# A nanobody against the small subunit of acetolactate synthase

Our target is the small subunit of bacterial acetolactate synthase, the regulatory partner of an enzyme in branched-chain amino acid synthesis. The site we are looking at spans a helix, a neighbouring strand and the residues just beyond it.

Here is the target: MYDTIIELRVRNHPGVMSHITGLFSRRAFNLEGIICGPVGDGTQSRMILLVNKNHRLDQMIKQLEKLYDVLAVSIREDTDRVHYPWVYGQG

And here is our starting nanobody: ELQLVESGGGLVQAGGSLTVSCAASGRTYRIFNMGWSRQAPGKERELVAGITRYGDTEYADSVKGRFTISRDNAKNTLYLQMNSLKPEDTAMYYCAAAVIWRRDFDWNTDFEYWGQGTQVTVSG

Predicted complex (target, then binder):
């Protein structure tokens, strides 16, 4: 169950997913789901992080924005109406 | 969806002051980067002032020292205090918002949500 989607655009570099998931782990912020895949020419990936908002969310977003490999961050809070057709298996 | 409603526009004499406000609803206000843009007749929409979710501000050169952007996250309200108004400040003033952060965020092109605008008219 989740009420918030954090969408990231990231450099497709070794270890980027580990760095991002480690950030959440070190701060005891549970990730309810993770969806990741390459976009465009494959030099970048889109990551969808499914979370429940809490008092630490703003600081978590700020920390994501500081990561070298994170190029963009977007937040959506109305997950009942959000559809990401490119999220899985769309070739 | 986020809804933005501007208010406080009107007619003011040159040299006067005016505050316009923007009420936000429908989504969590504090996560948005916010801004004011304006469009005069026959001109393109241009940034007036921006304020990040962290409180950092940006101003167009034409308004620096005269305009102040501020936000009240408890009231979900964005403000633009306009002092020393000039006839060239006459425009429709729009409240704008974005949840996206980008390393190269463009205050002129990256806003996702817009209000309907409030007219500010400065007469000589």
């Amino acid at each position: 169950m989740y009420d918030t989607i954090i969408e990231l655009r990231v450099r497709n570099h070794p270890g980027v997913m580990s760095h991002i998931t480690g950030l959440f782990s070190r701060r005891a912020f549970n990730l309810e789901g993770i969806i990741c895949g390459p976009v465009g020419d494959g030099t970048q990936s889109r990551m969808i992080l499914l979370v429940n908002k809490n008092h630490r969310l703003d600081q978590m977003i700020k920390q994501l924005e500081k990561l070298y490999d994170v190029l963009a961050v977007s937040i959506r809070e109305d997950t009942d109406r959000v559809h990401y057709p490119w999220v899985y298996g769309q070739g | 969806e986020l809804q933005l409603v501007e208010s406080g526009g009107g007619l003011v004499q040159a040299g006067g002051s005016l505050t316009v406000s923007c009420a936000a609803s429908g989504r969590t206000y504090r996560i948005f980067n916010m801004g004011w843009s304006r469009q005069a007749p026959g001109k393109e929409r241009e940034l007036v002032a921006g304020i990040t979710r962290y409180g950092d501000t940006e101003y167009a050169d034409s308004v620096k020292g005269r305009f102040t952007i501020s936000r009240d996250n408890a009231k979900n309200t964005l403000y633009l205090q306009m002092n020393s108004l000039k006839p060239e400040d006459t425009a429709m003033y729009y409240c704008a918002a974005a949840v996206i952060w980008r390393r190269d965020f463009d205050w002129n092109t990256d806003f996702e949500y817009w209000g309907q605008g409030t007219q500010v008219t400065v007469s000589g």

Every structure and every effect on binding you will meet is computed rather than measured. Numbering runs sequentially along each chain, without an antibody scheme.

At the start, the binder's CDR1 reaches target E77 through T28 and I31, and target D58 through R30. In CDR2, R53 and Y54 meet the target helix at E65. In CDR3, I100, W101 and R103 lie along the target strand and the loop before it. Each step changes the best design so far, which I call the reference. Changes are always in the binder.

## The target strand, from CDR3 to CDR1

We begin with I100L+W101I+R102V. All told, this variant is predicted to bind far more strongly, and it becomes the reference. L100 and V102 rest against target A72, while I101 keeps the backbone hydrogen bond to target V73. The pose also shifts, bringing binder Y29 onto target E7 and S74, so we cannot credit any single change.

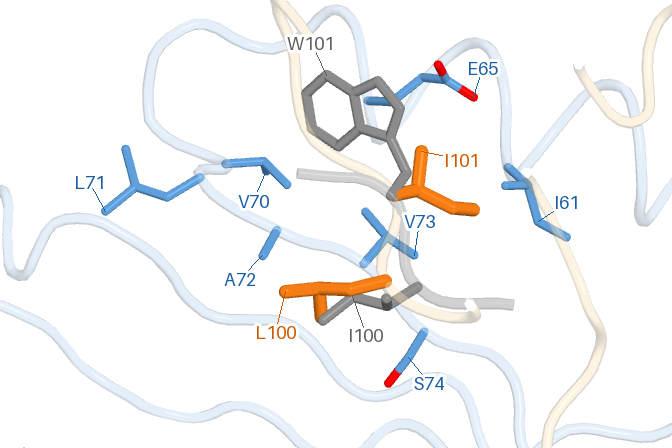
W101I and I100L near target E65, A72 and V73, with old side chains gray, new ones orange and target residues blue. Each close-up shows one of several predicted models, with close polar atoms joined by dashes; some don't hold up in repeat predictions, and the text doesn't count them.

Now take T28A+I101W. Next to the reference, this variant is modelled to bind better, and we carry it forward. A28 keeps threonine's contacts with target E77 and D78. The restored tryptophan adds target L71 and A72 to its packing, and binder F32 settles against target I61, V73 and I75. Fuller hydrophobic burial is a plausible reason for the gain.

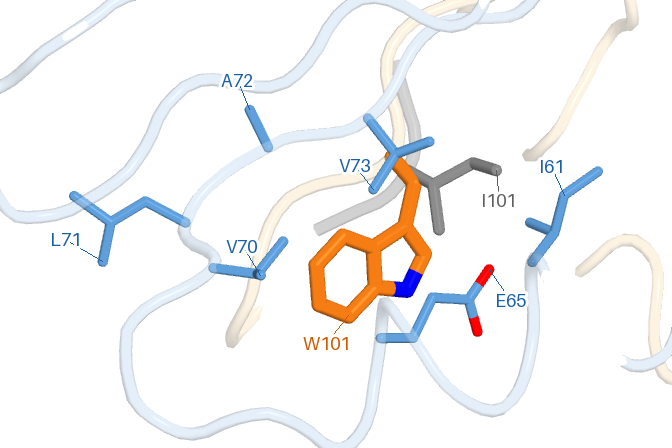
I101W beside target E65, L71, A72 and V73.

A28N+Y29L versus the reference: far weaker, by prediction. In the reference, binder Y29 lies across target S74, I75 and R76, next to A28's backbone bond with target E77. The variant has no dependable pose, so I cannot tell you which change matters.

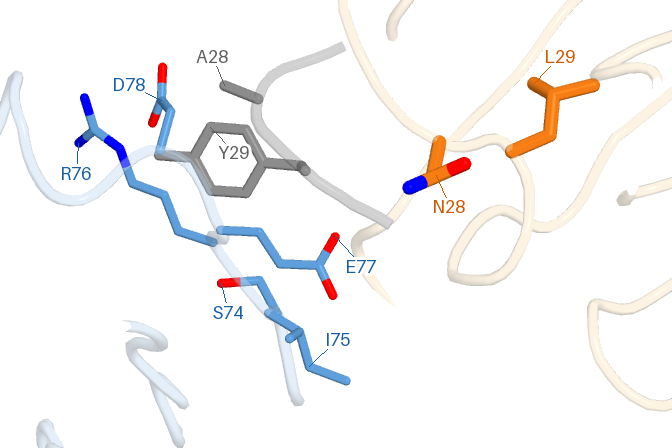
A28N+Y29L laid onto the earlier pose, along target S74 to D78.

## CDR2 at the helix, and the loops on either side

A28S+Y54R+L100I in the binder is expected to lower affinity sharply. Y54 leans on target K62 and hydrogen-bonds to target E65, whereas R54 only grazes E65. S28 loses the backbone bond to target E77, and position 100 moves from target A72 to R9. Binder R30 also loses its backbone bond to target I75, suggesting that CDR1 comes loose.

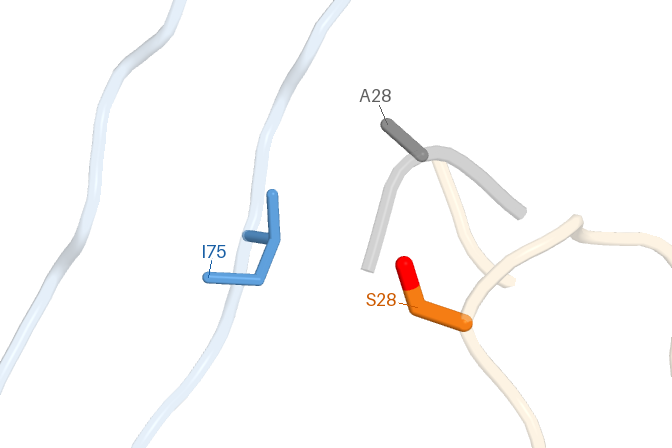
A28S near target I75, with the old binder laid onto the new pose.

With just A28S+Y54R, predicted engagement of the target wanes steeply. No reliable pose shows what becomes of the contacts with target E77, K62 and E65. We do learn that this pair is costly here even without L100I.

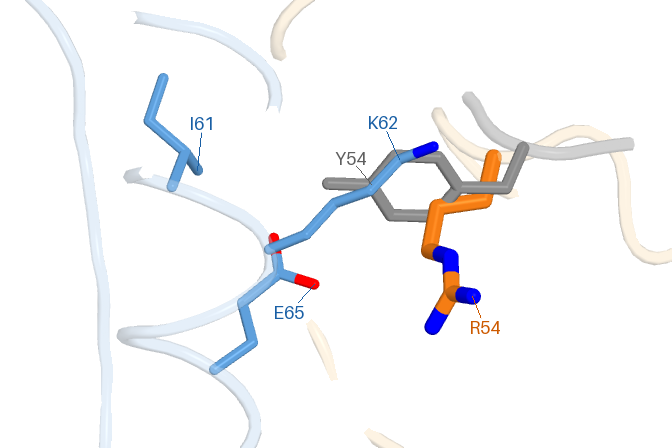
Y54R laid onto the earlier pose, by target I61, K62 and E65.

If you make A28S+Y54R+V102R, computed binding goes far down. Binder V102 only brushes target L71 and A72 in the reference, and arginine there does not rescue the other two changes. Again the placement is uncertain.

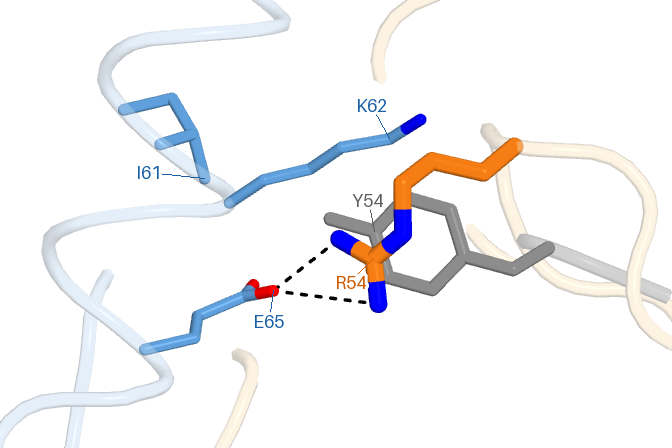
Y54R with target I61, K62 and E65.

## Around the hydrophobic patch and the target loop

Our next step is Y29V+R30I. All told, the variant is predicted to bind far more weakly. R30 forms salt bridges with target D58 and E77 and a backbone bond with target I75; isoleucine merely skims D58. V29 has no lasting contact. Removing a positive charge between acidic residues probably contributes.

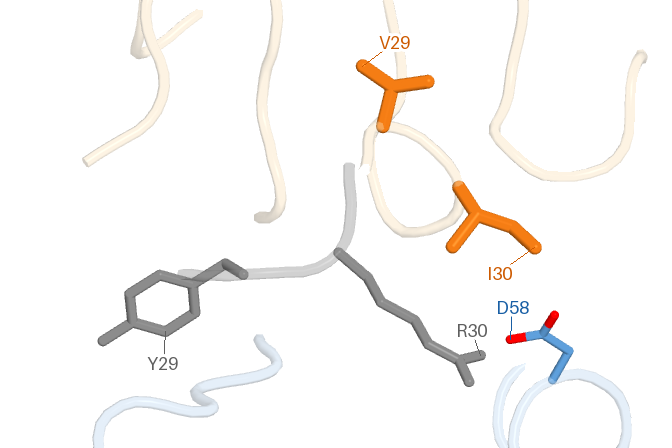
Y29V+R30I near target D58, with the old binder laid onto the new pose.

Next to the reference, W101Y+R103V is modelled to bind far worse. Tyrosine offers less surface than the tryptophan covering target L71 to V73. Valine's side chain cannot donate the hydrogen bonds that R103 gives to the backbone of target E65, L67 and V70. Without a trustworthy pose, both explanations remain inferences.

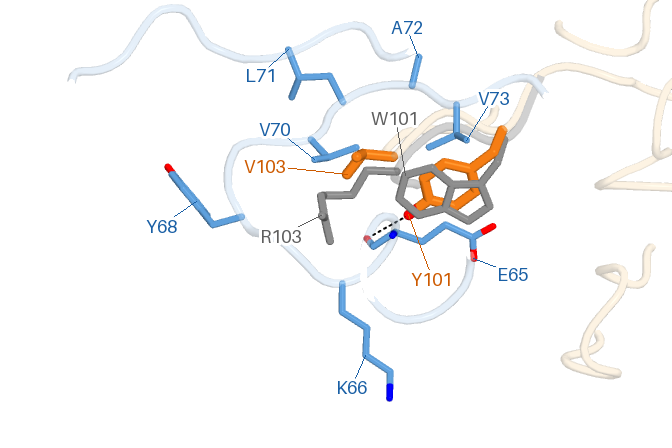
W101Y+R103V among target E65, Y68 and V70 to V73.

F32Y+R103G versus the reference: much weaker in the prediction. Glycine removes the side chain that holds the target loop, and tyrosine adds a hydroxyl to a ring that sits against nonpolar target I61, V73 and I75. Either could hurt, and there is no settled pose to consult.

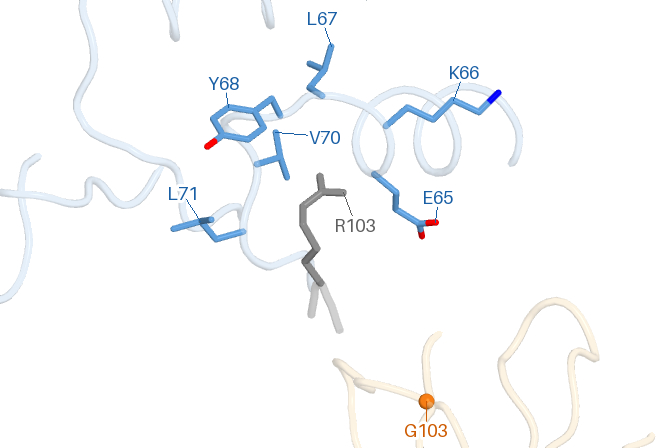
R103G laid onto the earlier pose, near target E65, L67 and V70.

R30N+W101Y+R103K is expected to lower affinity greatly. Notice how much survives: K103 still bonds to the same target backbone positions, and Y101 keeps its backbone bond to target V73. But Y101 no longer covers target L71 and A72, and N30, though still on target I75, loses the salt bridges to D58 and E77. Keeping those CDR3 hydrogen bonds is apparently not enough.

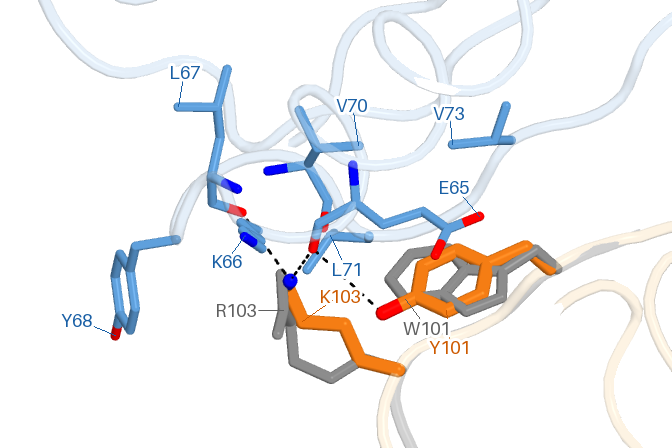
R103K and W101Y with target E65, L67, V70, L71 and V73.

With R30Q+F32Y+W101R, modelled engagement falls away sharply. Glutamine lacks the charge that pairs with target D58 and E77, while the other changes bring polar groups to positions that contact target V73. That chemistry looks unfavorable, although the variant cannot be placed with confidence.

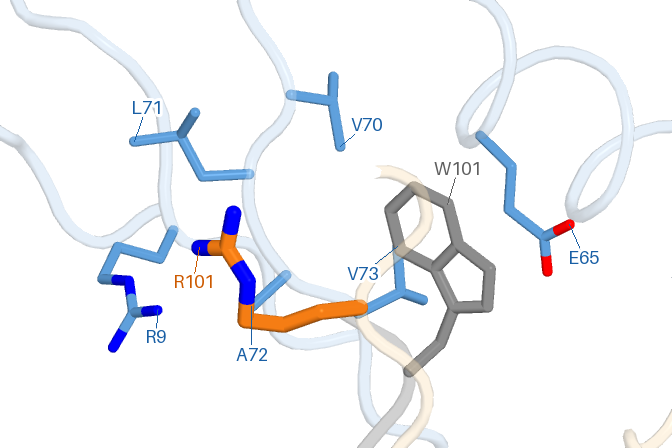
W101R laid onto the earlier pose, near target R9, E65 and V70 to V73.

## The helix face and the rim of the site

If you make Y29G+R53Y+Y54R, predicted binding goes up, and we have a new reference. G29 gives up tyrosine's packing along target S74 to R76. Y53 just reaches target D58, where R53 had no steady partner. R54 keeps the contact with target K62 and now forms salt bridges to target D58 and E65.

Remember that Y54R appears in three earlier variants that fare badly, always alongside A28S, Y29 and R53. Perhaps removing the adjacent positive charge, or making CDR1 more flexible, lets this arginine reach the acidic helix face. Its value seems to depend on its company.

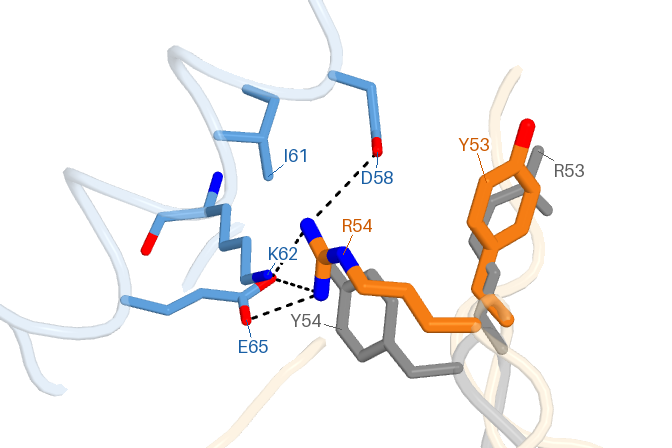
Y54R and R53Y facing target D58, I61, K62 and E65.

Then comes A28S+L100I. All told, it is predicted to bind about as well, so the reference stays. S28 still rests on target E77 but loses the backbone bond, and I100 only skirts the target strand where leucine lay against A72. Those contacts appear dispensable in this setting.

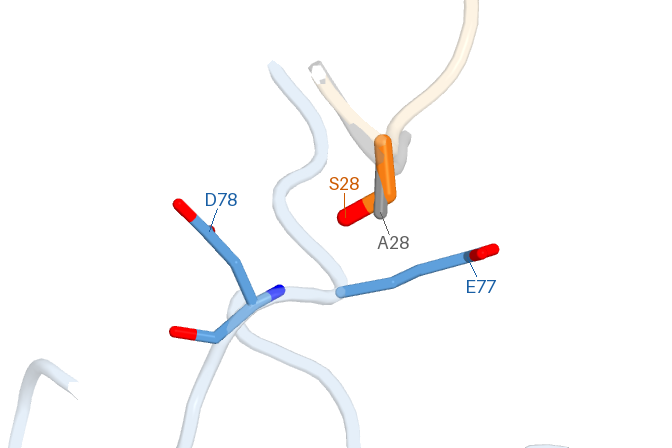
A28S beside target E77 and D78.

Next to the reference, A28S+E58K+V102R is computed to bind about equally well, and it is not kept. This time S28 retains alanine's contacts with target E77 and D78. Binder position 58 has no steady contact with either charge, and position 102 stays at the fringe of target L71 and A72, which fits the unchanged outcome.

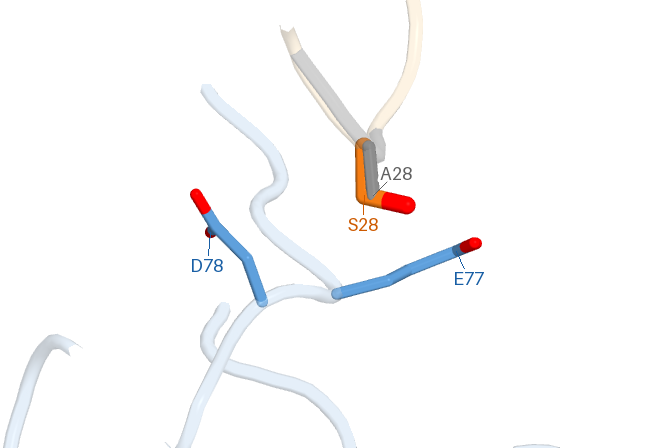
A28S with target E77 and D78.

L100I+V102R versus the reference: stronger, as predicted, and both changes go forward. Their own contacts do not explain it, since I100 gives up packing on target A72 and R102 remains peripheral. Over in CDR1, binder R27 leaves target I75 and R76 for a salt bridge with target D80, lying against the like-charged target R81. Binder A28 loses its backbone bond to target E77. This rearrangement may contribute.

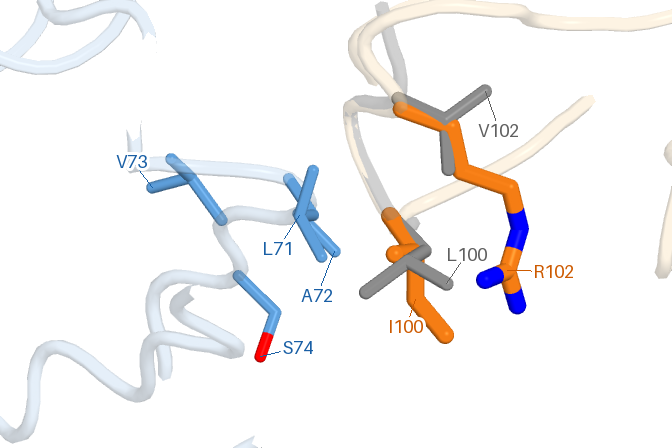
L100I+V102R along target L71 to S74.

## The target loop and the CDR1 flank

R54N+W101A+R103T is expected to lower affinity by a wide margin. N54 stays on target K62 but loses the salt bridges to D58 and E65. A101 retains only the backbone bond to target V73. T103 bonds to target V70 and L71 but falls short of E65 and L67. The backbone pairing persists, so the lost side-chain contacts are the likely cost.

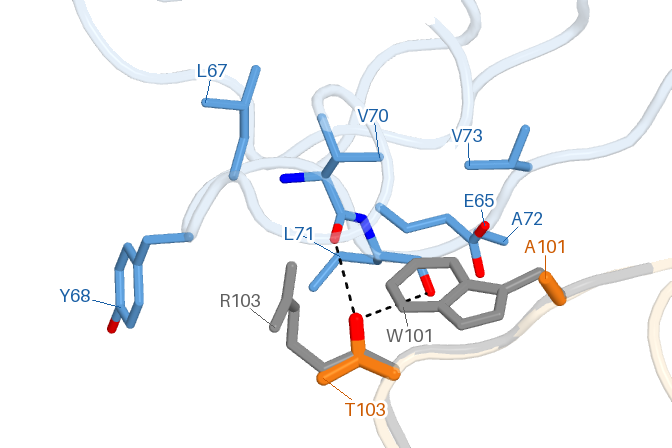
R103T and W101A near target E65, L67 and V70 to V73.

With R30Y+V99Y+R103L, computed engagement wanes markedly. Y30 trades the salt bridge with target D58 for a hydrogen bond and adds packing on target I61. Y99, like valine, hardly meets the strand. L103 keeps only the backbone bond to target L71, and binder R27 leaves target D80. Extra bulk does not seem to replace the arginine contacts.

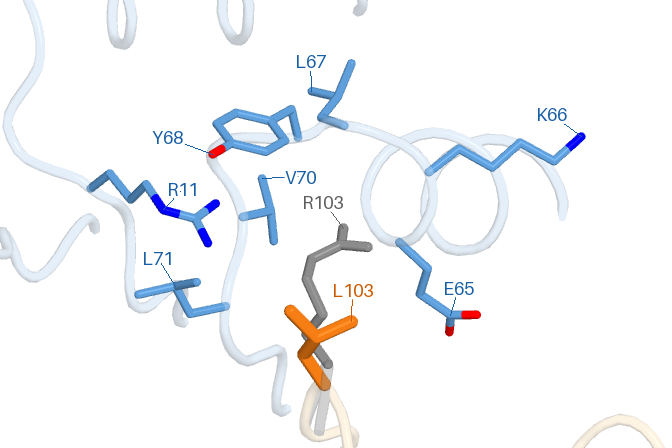
R103L beside target R11, E65, L67, V70 and L71.

If you make R27E+R103V, predicted binding goes a long way down. Glutamate puts a negative charge where R27 pairs with target D80, and valine again removes the donors that reach the target loop. No reliable pose emerges to separate these effects.

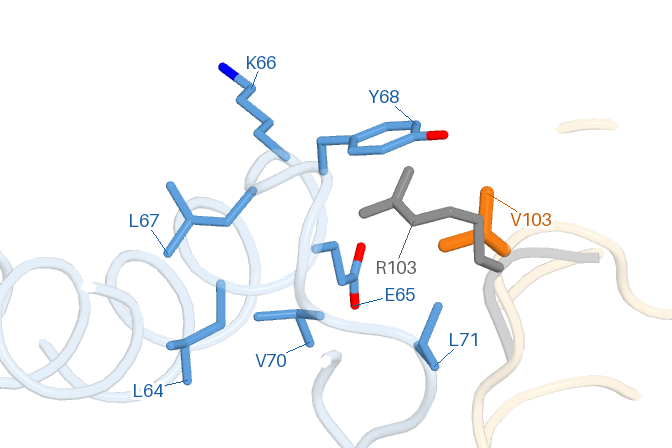
R103V laid onto the earlier pose, near target E65, L67, Y68 and V70.

Now consider G29D+F32I+Y53A. All told, this variant is modelled to bind far more weakly. None of the new residues holds a steady contact, and binder R27 loses target D80. G29 and Y53 contribute little direct contact, so I suspect the loss of F32 from target I61, V73 and I75, though replacing glycine could also reshape the loop.

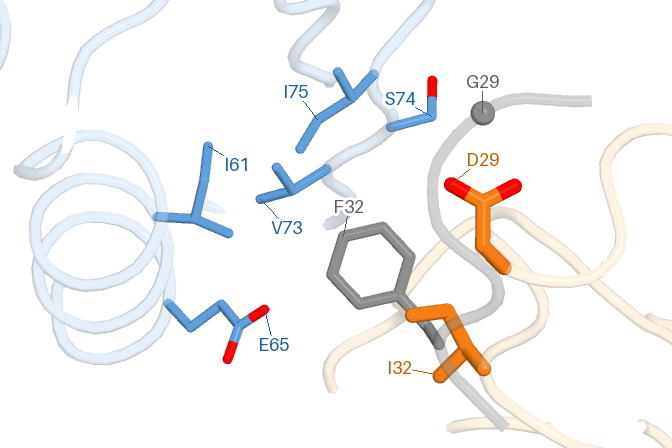
F32I and G29D with target I61, E65 and V73 to I75.

## What this target wants

The best design is the one we reach with L100I+V102R. It has a confidently modelled interface and is predicted to bind far better than the start. Its CDR3 is back to the original sequence, leaving T28A+Y29G+R53Y+Y54R as the net change.

Here is its sequence: ELQLVESGGGLVQAGGSLTVSCAASGRAGRIFNMGWSRQAPGKERELVAGITYRGDTEYADSVKGRFTISRDNAKNTLYLQMNSLKPEDTAMYYCAAAVIWRRDFDWNTDFEYWGQGTQVTVSG

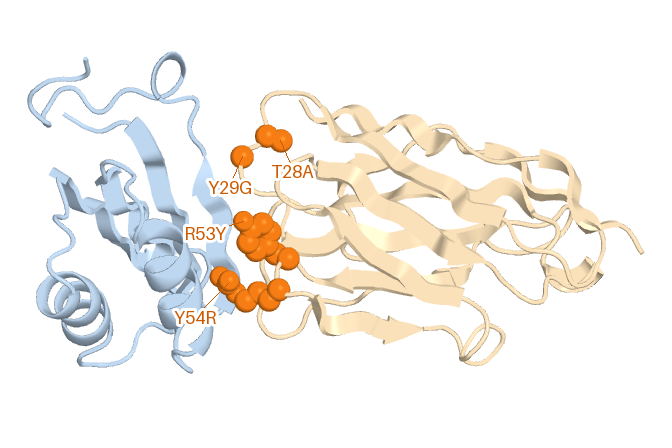
The whole final complex, target pale blue and binder pale orange, with side chains that differ from the start as orange spheres.

The predictions favor an aromatic centre: binder W101 spread over target E65 and L71 to V73, with its backbone paired to V73, and binder F32 against target I61, V73 and I75. Around that centre they favor long, positive side chains. Binder R103 donates hydrogen bonds to the backbone of target E65, L67 and V70. Binder R30 pairs with target D58, R27 with target D80, and R54, in the company of G29 and Y53, with target D58 and E65.

They allow some freedom at binder positions 28, 58, 100 and 102. They disfavor making the central aromatics smaller or more polar, and replacing R30 or R103. Every step combines changes, however, so these preferences are inferred, and isoleucine at 101 does feature in one large predicted gain with a shifted pose. For your own design, the predictions favor keeping the aromatic centre and its arginines together, and judging each change alongside its neighbours.